Side chains at the interface of a thioesterase minibinder

A phenylalanine on one of the target's helices lies where a strand and a helix of the binder meet. Next to it runs a target strand that pairs with the binder's strand through backbone hydrogen bonds. The target is an acyl-CoA thioesterase from Betaproteobacteria, and the minibinder has 66 residues.

Target sequence: MTDAQTGFESISGRHACEVQWGDCDPAGIIFYPTYFRWFDAATWAFFAAVGYGARRMRAEGLAMPLVSANCEFQRPAEQGDRCEVRSRIVRFGGKSFVVEHEVVREDGVVLARGSETRVWGKHIAGPGSPMKGQVIGEELKMLFQRRSG

Starting binder: SFDFKNAKLSISFRFPYRNKHGKLLILDVAAEVPAPNFTSREFEEVMELLERRTHEAQRKADKVPN

The predicted pose of the binder on its target:
């Protein structure tokens, strides 16, 4: 998403996926709920790319639990298809954010589009403890933007 | 504002499905579970429910004649 009034635009995450036989029904077509596992992995890869990898998240007691997800499929994928999940954060709320995903096969065909709503969370007392949502500061938001032009 | 104590995990999707009669249908499937702790177990629970509902939707679609 580009906002010409601010001179900044959102960046995209990219995460490579391949349809495995275990992801498919007996006809060799991807079992569609598999994409939600891909979206989860893509979101984590995206955060890792901007400096919030799993090790840092664990060390700082941070989490981003999923609240909701959706997907609209446009074409089936088959075992062996090489795909890329392209991700963009399209909205920051006070303590939540929305990631949009696009699944693109290596030949450029869009197979699916979906989104995830997540909370920016912090464990209250270390690993395994309950979480609270935390305010998303401008420093985090800036990591997902770049100067346009 | 987000309330973790009453939190739910909701997943939905729609997809094209060609049934056994050759008719192309668009199916909608959804699942929702309580997720007060947002654990991997809760994610697996919603995924299992989604998988069962996907199969049920496909079976119902196979009953629609061309």
């Amino acid at each position: 998403m580009t906002d010409a009034q601010t001179g900044f635009e959102s960046i995209s995450g990219r995460h490579a996926c391949e349809v495995q036989w275990g992801d498919c029904d007996p006809a060799g077509i991807i079992f569609y709920p598999t994409y939600f596992r891909w979206f989860d992995a893509a979101t984590w890869a995206f955060f890792a790319a901007v400096g919030y990898g799993a090790r840092r998240m664990r060390a700082e007691g941070l989490a981003m639990p999923l609240v909701s997800a959706n997907c609209e499929f446009q074409r089936p994928a088959e075992q062996g298809d090489r795909c890329e999940v392209r991700s963009r954060i399209v909205r920051f709320g006070g303590k939540s954010f929305v990631v949009e995903h696009e699944v693109v096969r290596e030949d450029g065909v869009v197979l699916a589009r979906g989104s995830e709503t997540r909370v920016w969370g912090k464990h209250i007392a270390g690993p395994g403890s309950p979480m609270k949502g935390q305010v998303i500061g401008e420093e985090l938001k800036m990591l997902f933007q770049r100067r346009s032009g | 504002s987000f309330d973790f104590k009453n939190a739910k995990l909701s997943i939905s999707f729609r997809f094209p499905y060609r049934n056994k009669h050759g008719k192309l249908l668009i199916l909608d499937v959804a699942a929702e579970v309580p997720a007060p702790n947002f654990t991997s177990r809760e994610f697996e629970e919603v995924m299992e429910l989604l998988e069962r509902r996907t199969h049920e939707a496909q079976r119902k679609a196979d009953k629609v004649p061309n």

All structures and binding changes here are computed, and none is measured. Each mutant carries substitutions in the binder and is compared with the working design, the best one so far.

Does F4L send predicted binding up, send it down, or leave it flat? About flat. The binder's Phe4, in a loop, rests against target Val119, Met131, Lys132 and Gly133, while the smaller leucine reaches only Lys132. Binder Phe2 also leaves target Val67. These contacts seem to count for little here, and the working design stays as it is.

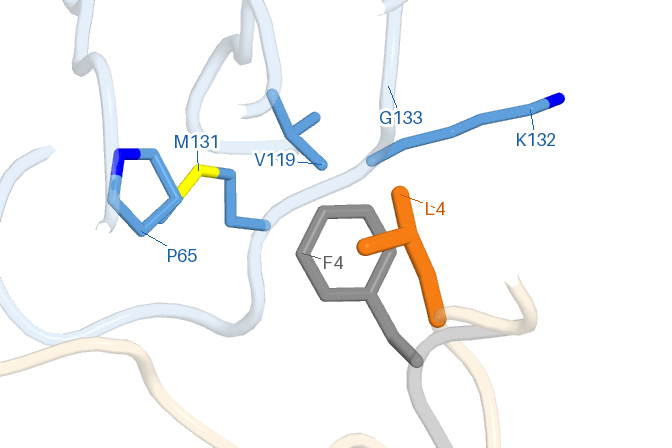
F4L near target Val119, Met131, Lys132 and Gly133, with the old side chain gray, the new one orange and target residues blue. Dashes in these pictures mark polar contacts in a single prediction; some don't hold up in repeat predictions, and the text doesn't count them.

Is the F43L mutant predicted to bind more tightly than the working design? No, more weakly. On the binder's helix, Phe43 lies against target Leu66, whereas leucine meets Asp40 instead. Binder Thr54 and His55 also lose target Phe31, which suggests that the ring helps position the whole helix.

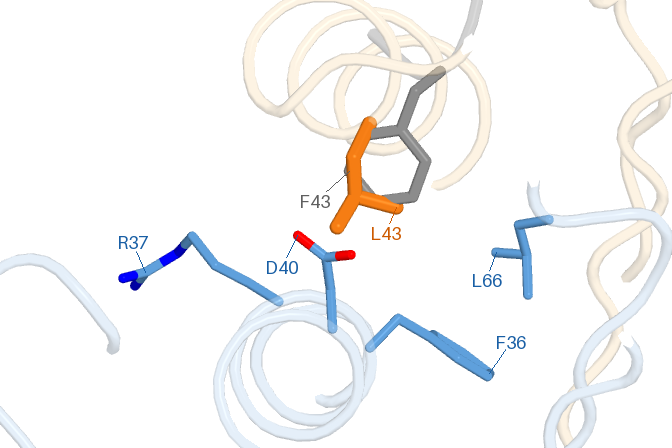
F43L with target Phe36, Arg37, Asp40 and Leu66.

What verdict describes the predicted effect of L9I, I11L and F43R together? Decline. On the binder's strand, Ile9 keeps target Leu66 but loses Val67, and Leu11 retains target Phe36 and Ala69. Arg43 trades the contact with target Leu66 for a salt bridge to Asp40. A charge pair may be a poor replacement for nonpolar packing, though this mutant does not separate the substitutions.

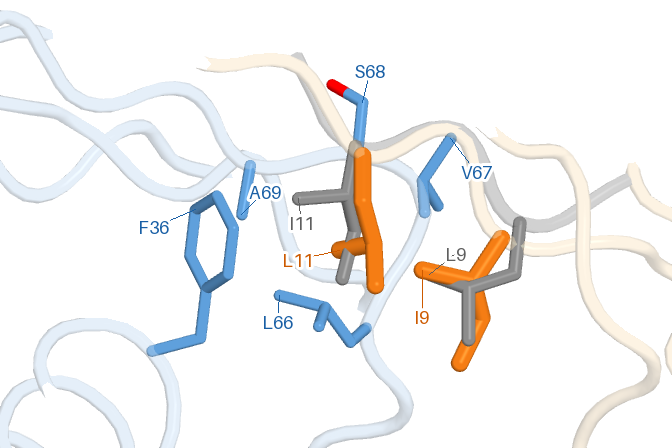
L9I and I11L with target Phe36, Leu66, Val67 and Ala69.

What happens to modelled binding if we go with H55R? It improves, and Arg55 enters the working design. Both histidine and arginine lie against target Phe31, and binder Phe43 now also reaches target Asp40. Arginine's long chain and flat, charged tip can suit an aromatic face, which may explain the gain.

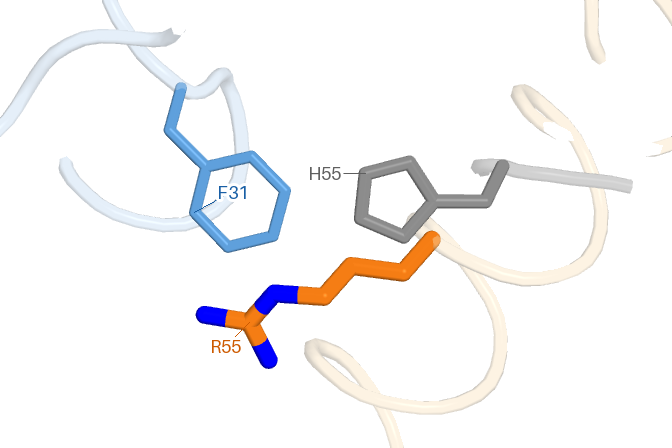
H55R beside target Phe31.

Can you tell whether F13E, M47Q and Q58V improve or worsen predicted binding? They worsen it greatly. Binder Phe13 normally sits among target Tyr32, Pro33, Phe36, Cys71 and Phe73, Met47 covers target Pro33, Phe36 and Arg37, and Gln58 only grazes target Phe31. The mutant cannot be placed reliably, so we have no new contacts to read. Polar groups probably fit this largely nonpolar patch badly, but no single substitution can be blamed.

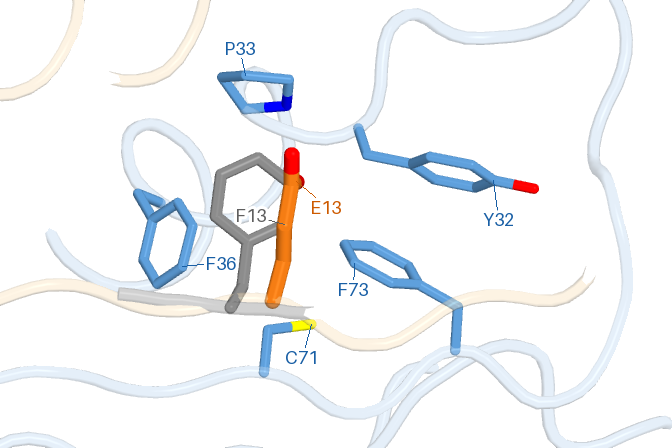
F13E with target Tyr32, Pro33, Phe36, Cys71 and Phe73.

With F43M, is binding tightened or loosened? Much loosened, according to the prediction. Where binder Phe43 presses on target Asp40 and Leu66, methionine merely brushes Leu66. Binder Phe38, Met47 and Glu51 also lose target Val67, Phe36 and Pro33, respectively. Since leucine falls short too, this position seems to need the shape of a ring as well as nonpolar character.

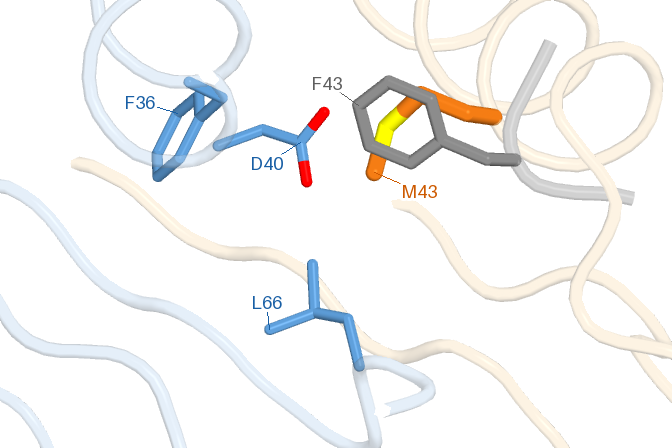
F43M with target Phe36, Asp40 and Leu66.

Up, down or flat: where does E51Q take computed binding? Down. In the working design, Glu51 touches target Phe31 and Pro33 and forms a salt bridge with Arg37. Glutamine, similar in size but neutral, keeps only Phe31. Binder Ile11, Phe13 and Phe43 shed contacts as well, so the charge may help seat this design.

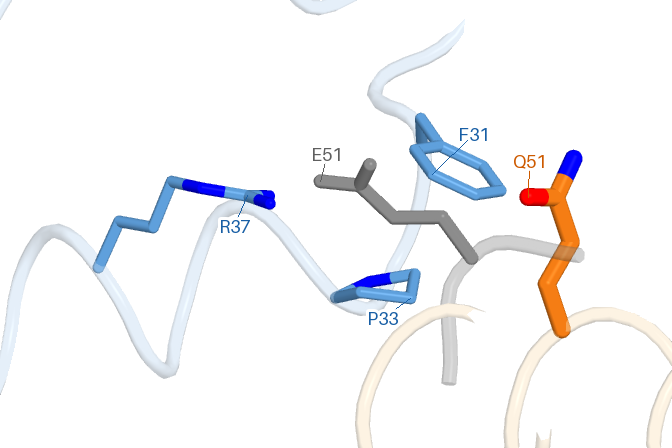
E51Q with target Phe31, Pro33 and Arg37.

Does the mutant with S1E, S10L and R55W bind more tightly than the working design? No, predicted binding is essentially unchanged. Binder Glu1 makes a salt bridge with target Lys95, which serine hardly reaches. Leu10 keeps the backbone hydrogen bonds to target Val67 and Ala69, and Trp55 leaves target Phe31 for Pro26. The effects may be small or may cancel, and none of these substitutions is kept.

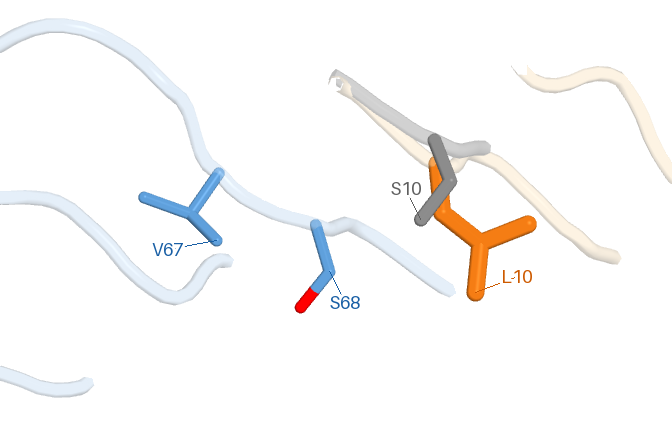
S10L beside target Val67 and Ser68.

What is the expected consequence of K8R, S10L and F38K? Decline. Binder position 8 still only skims target Val67, and position 10 keeps its backbone pairing. In a binder loop, Phe38 covers target Pro65, Leu66 and Val67, but lysine finds no lasting partner. Binder Phe43 also loses target Leu66. A charge beside this nonpolar patch may unsettle it, although the other substitutions could contribute.

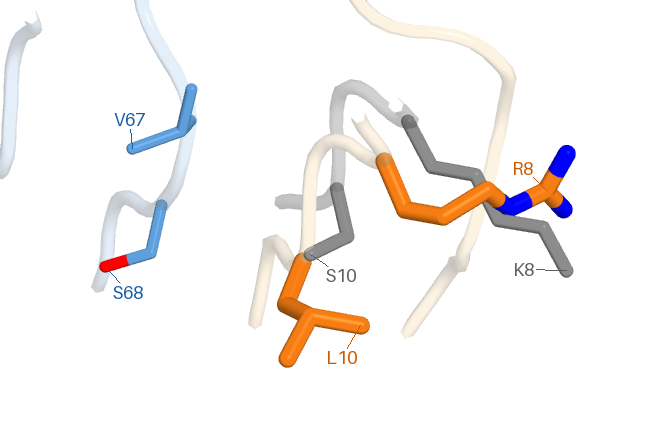
S10L and K8R with target Val67 and Ser68.

What happens if we choose S1E, S12L and F43Y? Predicted binding gets weaker. This time binder Glu1 only grazes target Gly94 and Lys95. Leu12 keeps the backbone bond to target Ala69 and adds one to Cys71, while Tyr43 holds target Leu66 but loses Asp40. Binder Phe38 shifts from target Leu66 to Met131. The added hydroxyl may fit poorly, but it is not tested alone.

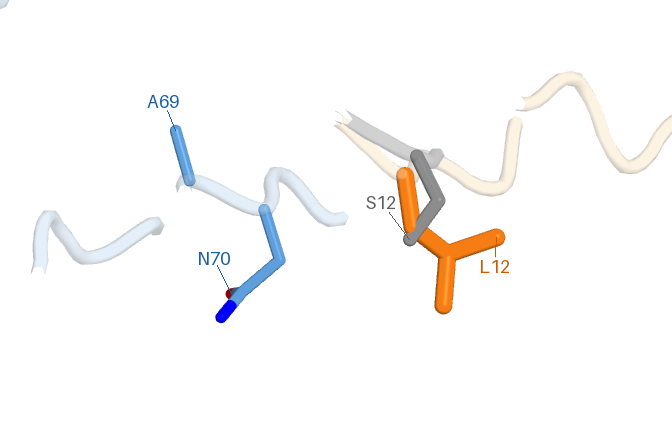
S12L beside target Ala69 and Asn70.

Do F4W, F38A and E51R improve or worsen modelled binding? They worsen it. Of the phenylalanine's partners, binder Trp4 retains only target Val119, and Ala38 gives up its predecessor's packing for a faint touch on target Pro65 and Met131. Arg51 keeps target Phe31 but loses Pro33 and the salt bridge to Arg37. Repulsion between the arginines is one plausible cost, and lost loop packing is another.

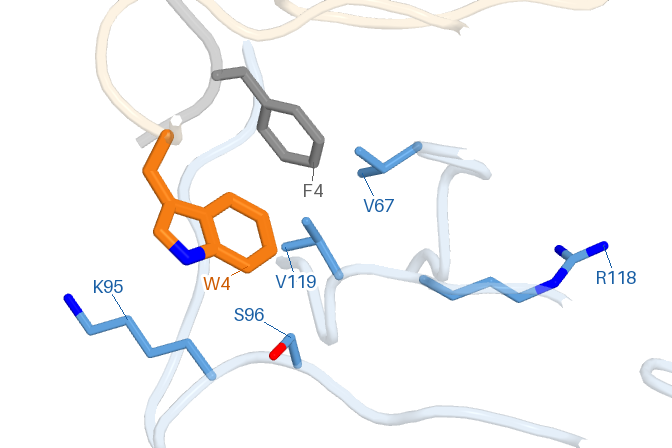
F4W, with the old binder laid onto the new pose, near target Val67, Lys95, Arg118 and Val119.

With L9I, I11L and F38G, is binding tightened or loosened? Tightened, by the look of the prediction, and all three join the working design. Binder Ile9 keeps target Leu66 and drops Val67, Leu11 still meets target Phe36 and Ala69, and Gly38 loses the ring's packing, scarcely reaching target Pro65 and Met131. The contacts do not explain the gain. The same strand substitutions accompany a decline with F43R, so the rest of the sequence evidently matters.

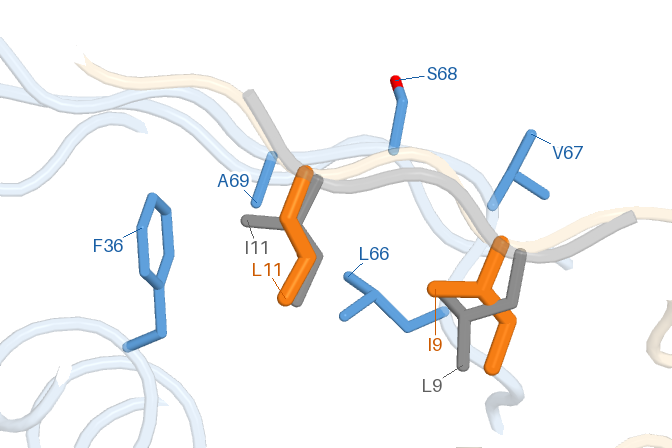
I11L and L9I with target Phe36, Leu66, Val67 and Ala69.

Is predicted binding up, down or flat with R14L, F43L and R55K? Far down. Binder Leu14 keeps its backbone bond to target Cys71, adds one to Phe73 and touches Glu72. However, Leu43 loses target Leu66 while keeping Asp40, and Lys55 comes away from target Phe31. The helix losses probably outweigh the strand's gains, in line with the result for F43L alone.

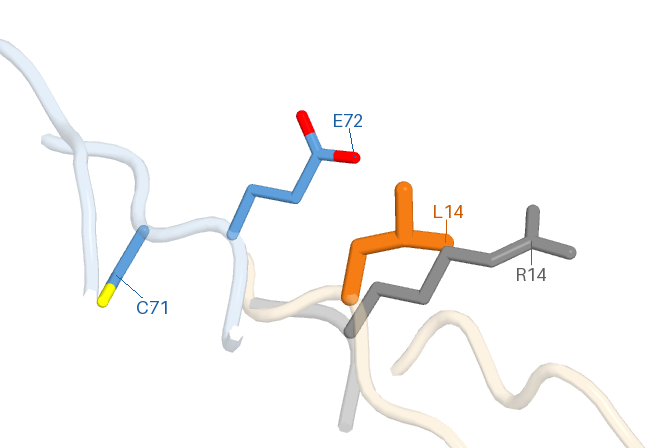
R14L beside target Cys71 and Glu72.

Should we expect tighter binding from F13M, M47L and T54I? Yes, it is predicted to be tighter, and this mutant becomes the working design. Binder Met13 keeps target Tyr32, Phe36 and Cys71 but releases Pro33 and Phe73. Leu47 keeps target Phe36 and Arg37, and Ile54 keeps target Pro33 without Phe31. Binder Phe43 gains target Phe36, even as Glu51 loses its salt bridge and Arg55 leaves target Phe31. These nonpolar side chains may fit better as a group around target Phe36.

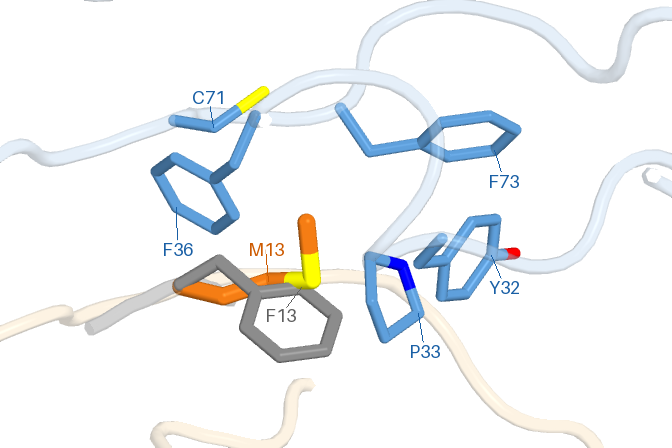
F13M with target Tyr32, Pro33, Phe36, Cys71 and Phe73.

Can you say whether S10D, S12Y and L47Y improve or worsen computed binding? They worsen it sharply. Binder Asp10 and Tyr12 preserve the backbone pairing, and Tyr12 adds contact with target Asn70. Tyr47 leaves target Phe36 for Phe31, Pro33 and Thr34, and hydrogen bonds to Arg37. Meanwhile binder Phe43 loses target Phe36 and Leu66. The bulkier residue at 47 may displace the helix, though the strand substitutions could share the blame.

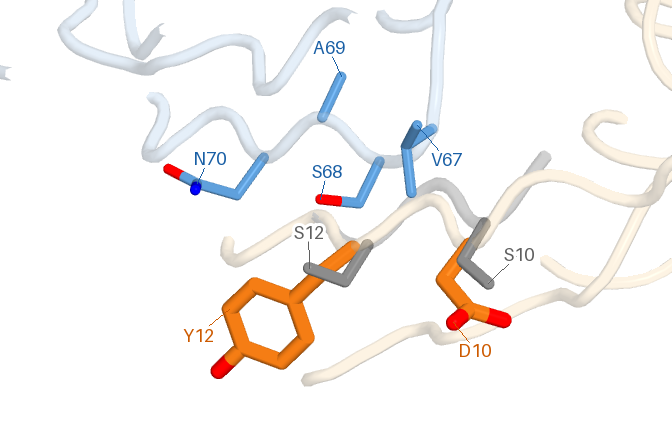
S12Y and S10D along target Val67, Ser68, Ala69 and Asn70.

Does L50E tighten or loosen binding? It loosens it greatly in the prediction. Binder Leu50 rests on target Pro33 and Phe36, and with glutamate there no dependable arrangement of the complex emerges. The likely reason is the cost of taking a charge out of water and setting it against nonpolar rings.

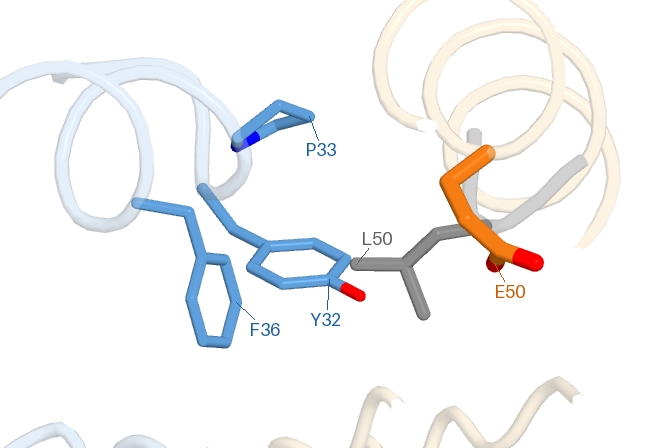
L50E with target Tyr32, Pro33 and Phe36.

The best design overall carries L9I, I11L, F13M, F38G, M47L, T54I and H55R. It ranks far above the start in predicted binding, and its interface is modelled with confidence.

Final binder: SFDFKNAKISLSMRFPYRNKHGKLLILDVAAEVPAPNGTSREFEEVLELLERRIREAQRKADKVPN

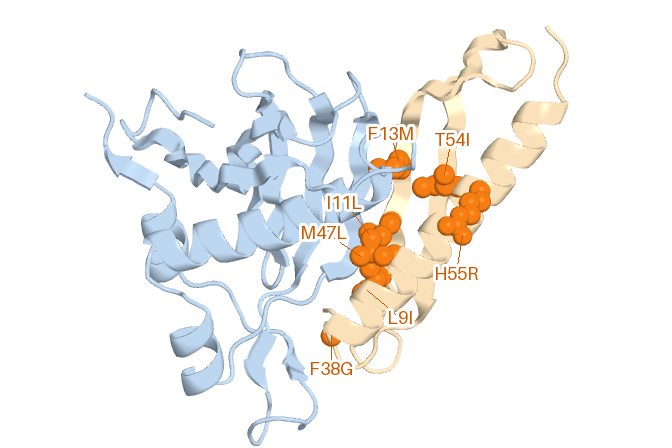
The whole final complex, with the target pale blue, the binder pale orange and the side chains that differ from the start as orange spheres.

So what does this target want? The predictions favor a binder strand whose positions 10, 12 and 14 pair through the backbone with target Val67, Ala69, Cys71 and Phe73, followed by Phe15 and Pro16 against target Phe73. They also favor nonpolar side chains around target Phe36, supplied by binder Leu11, Met13, Phe43, Leu47 and Leu50, with Ile9 on target Leu66 and Ile54 on target Pro33. Phenylalanine is the preferred residue at 43, where every mutant with a replacement ranks lower.

At the rim, the predictions favor arginine over histidine at binder position 55, and glutamates at 44 and 51 near target Arg37, although only Glu44 keeps its salt bridge in the final model. The binder's loops seem more forgiving, accepting leucine at 4 and, in combination, glycine at 38, though mutants with lysine or alanine at 38 fare worse. The predictions argue against a negative charge at 50 and, less directly, against polar residues at 13 and 47 or a bulky tyrosine at 47. Added contacts elsewhere do not appear to make up for disturbed packing around target Phe36 and Leu66.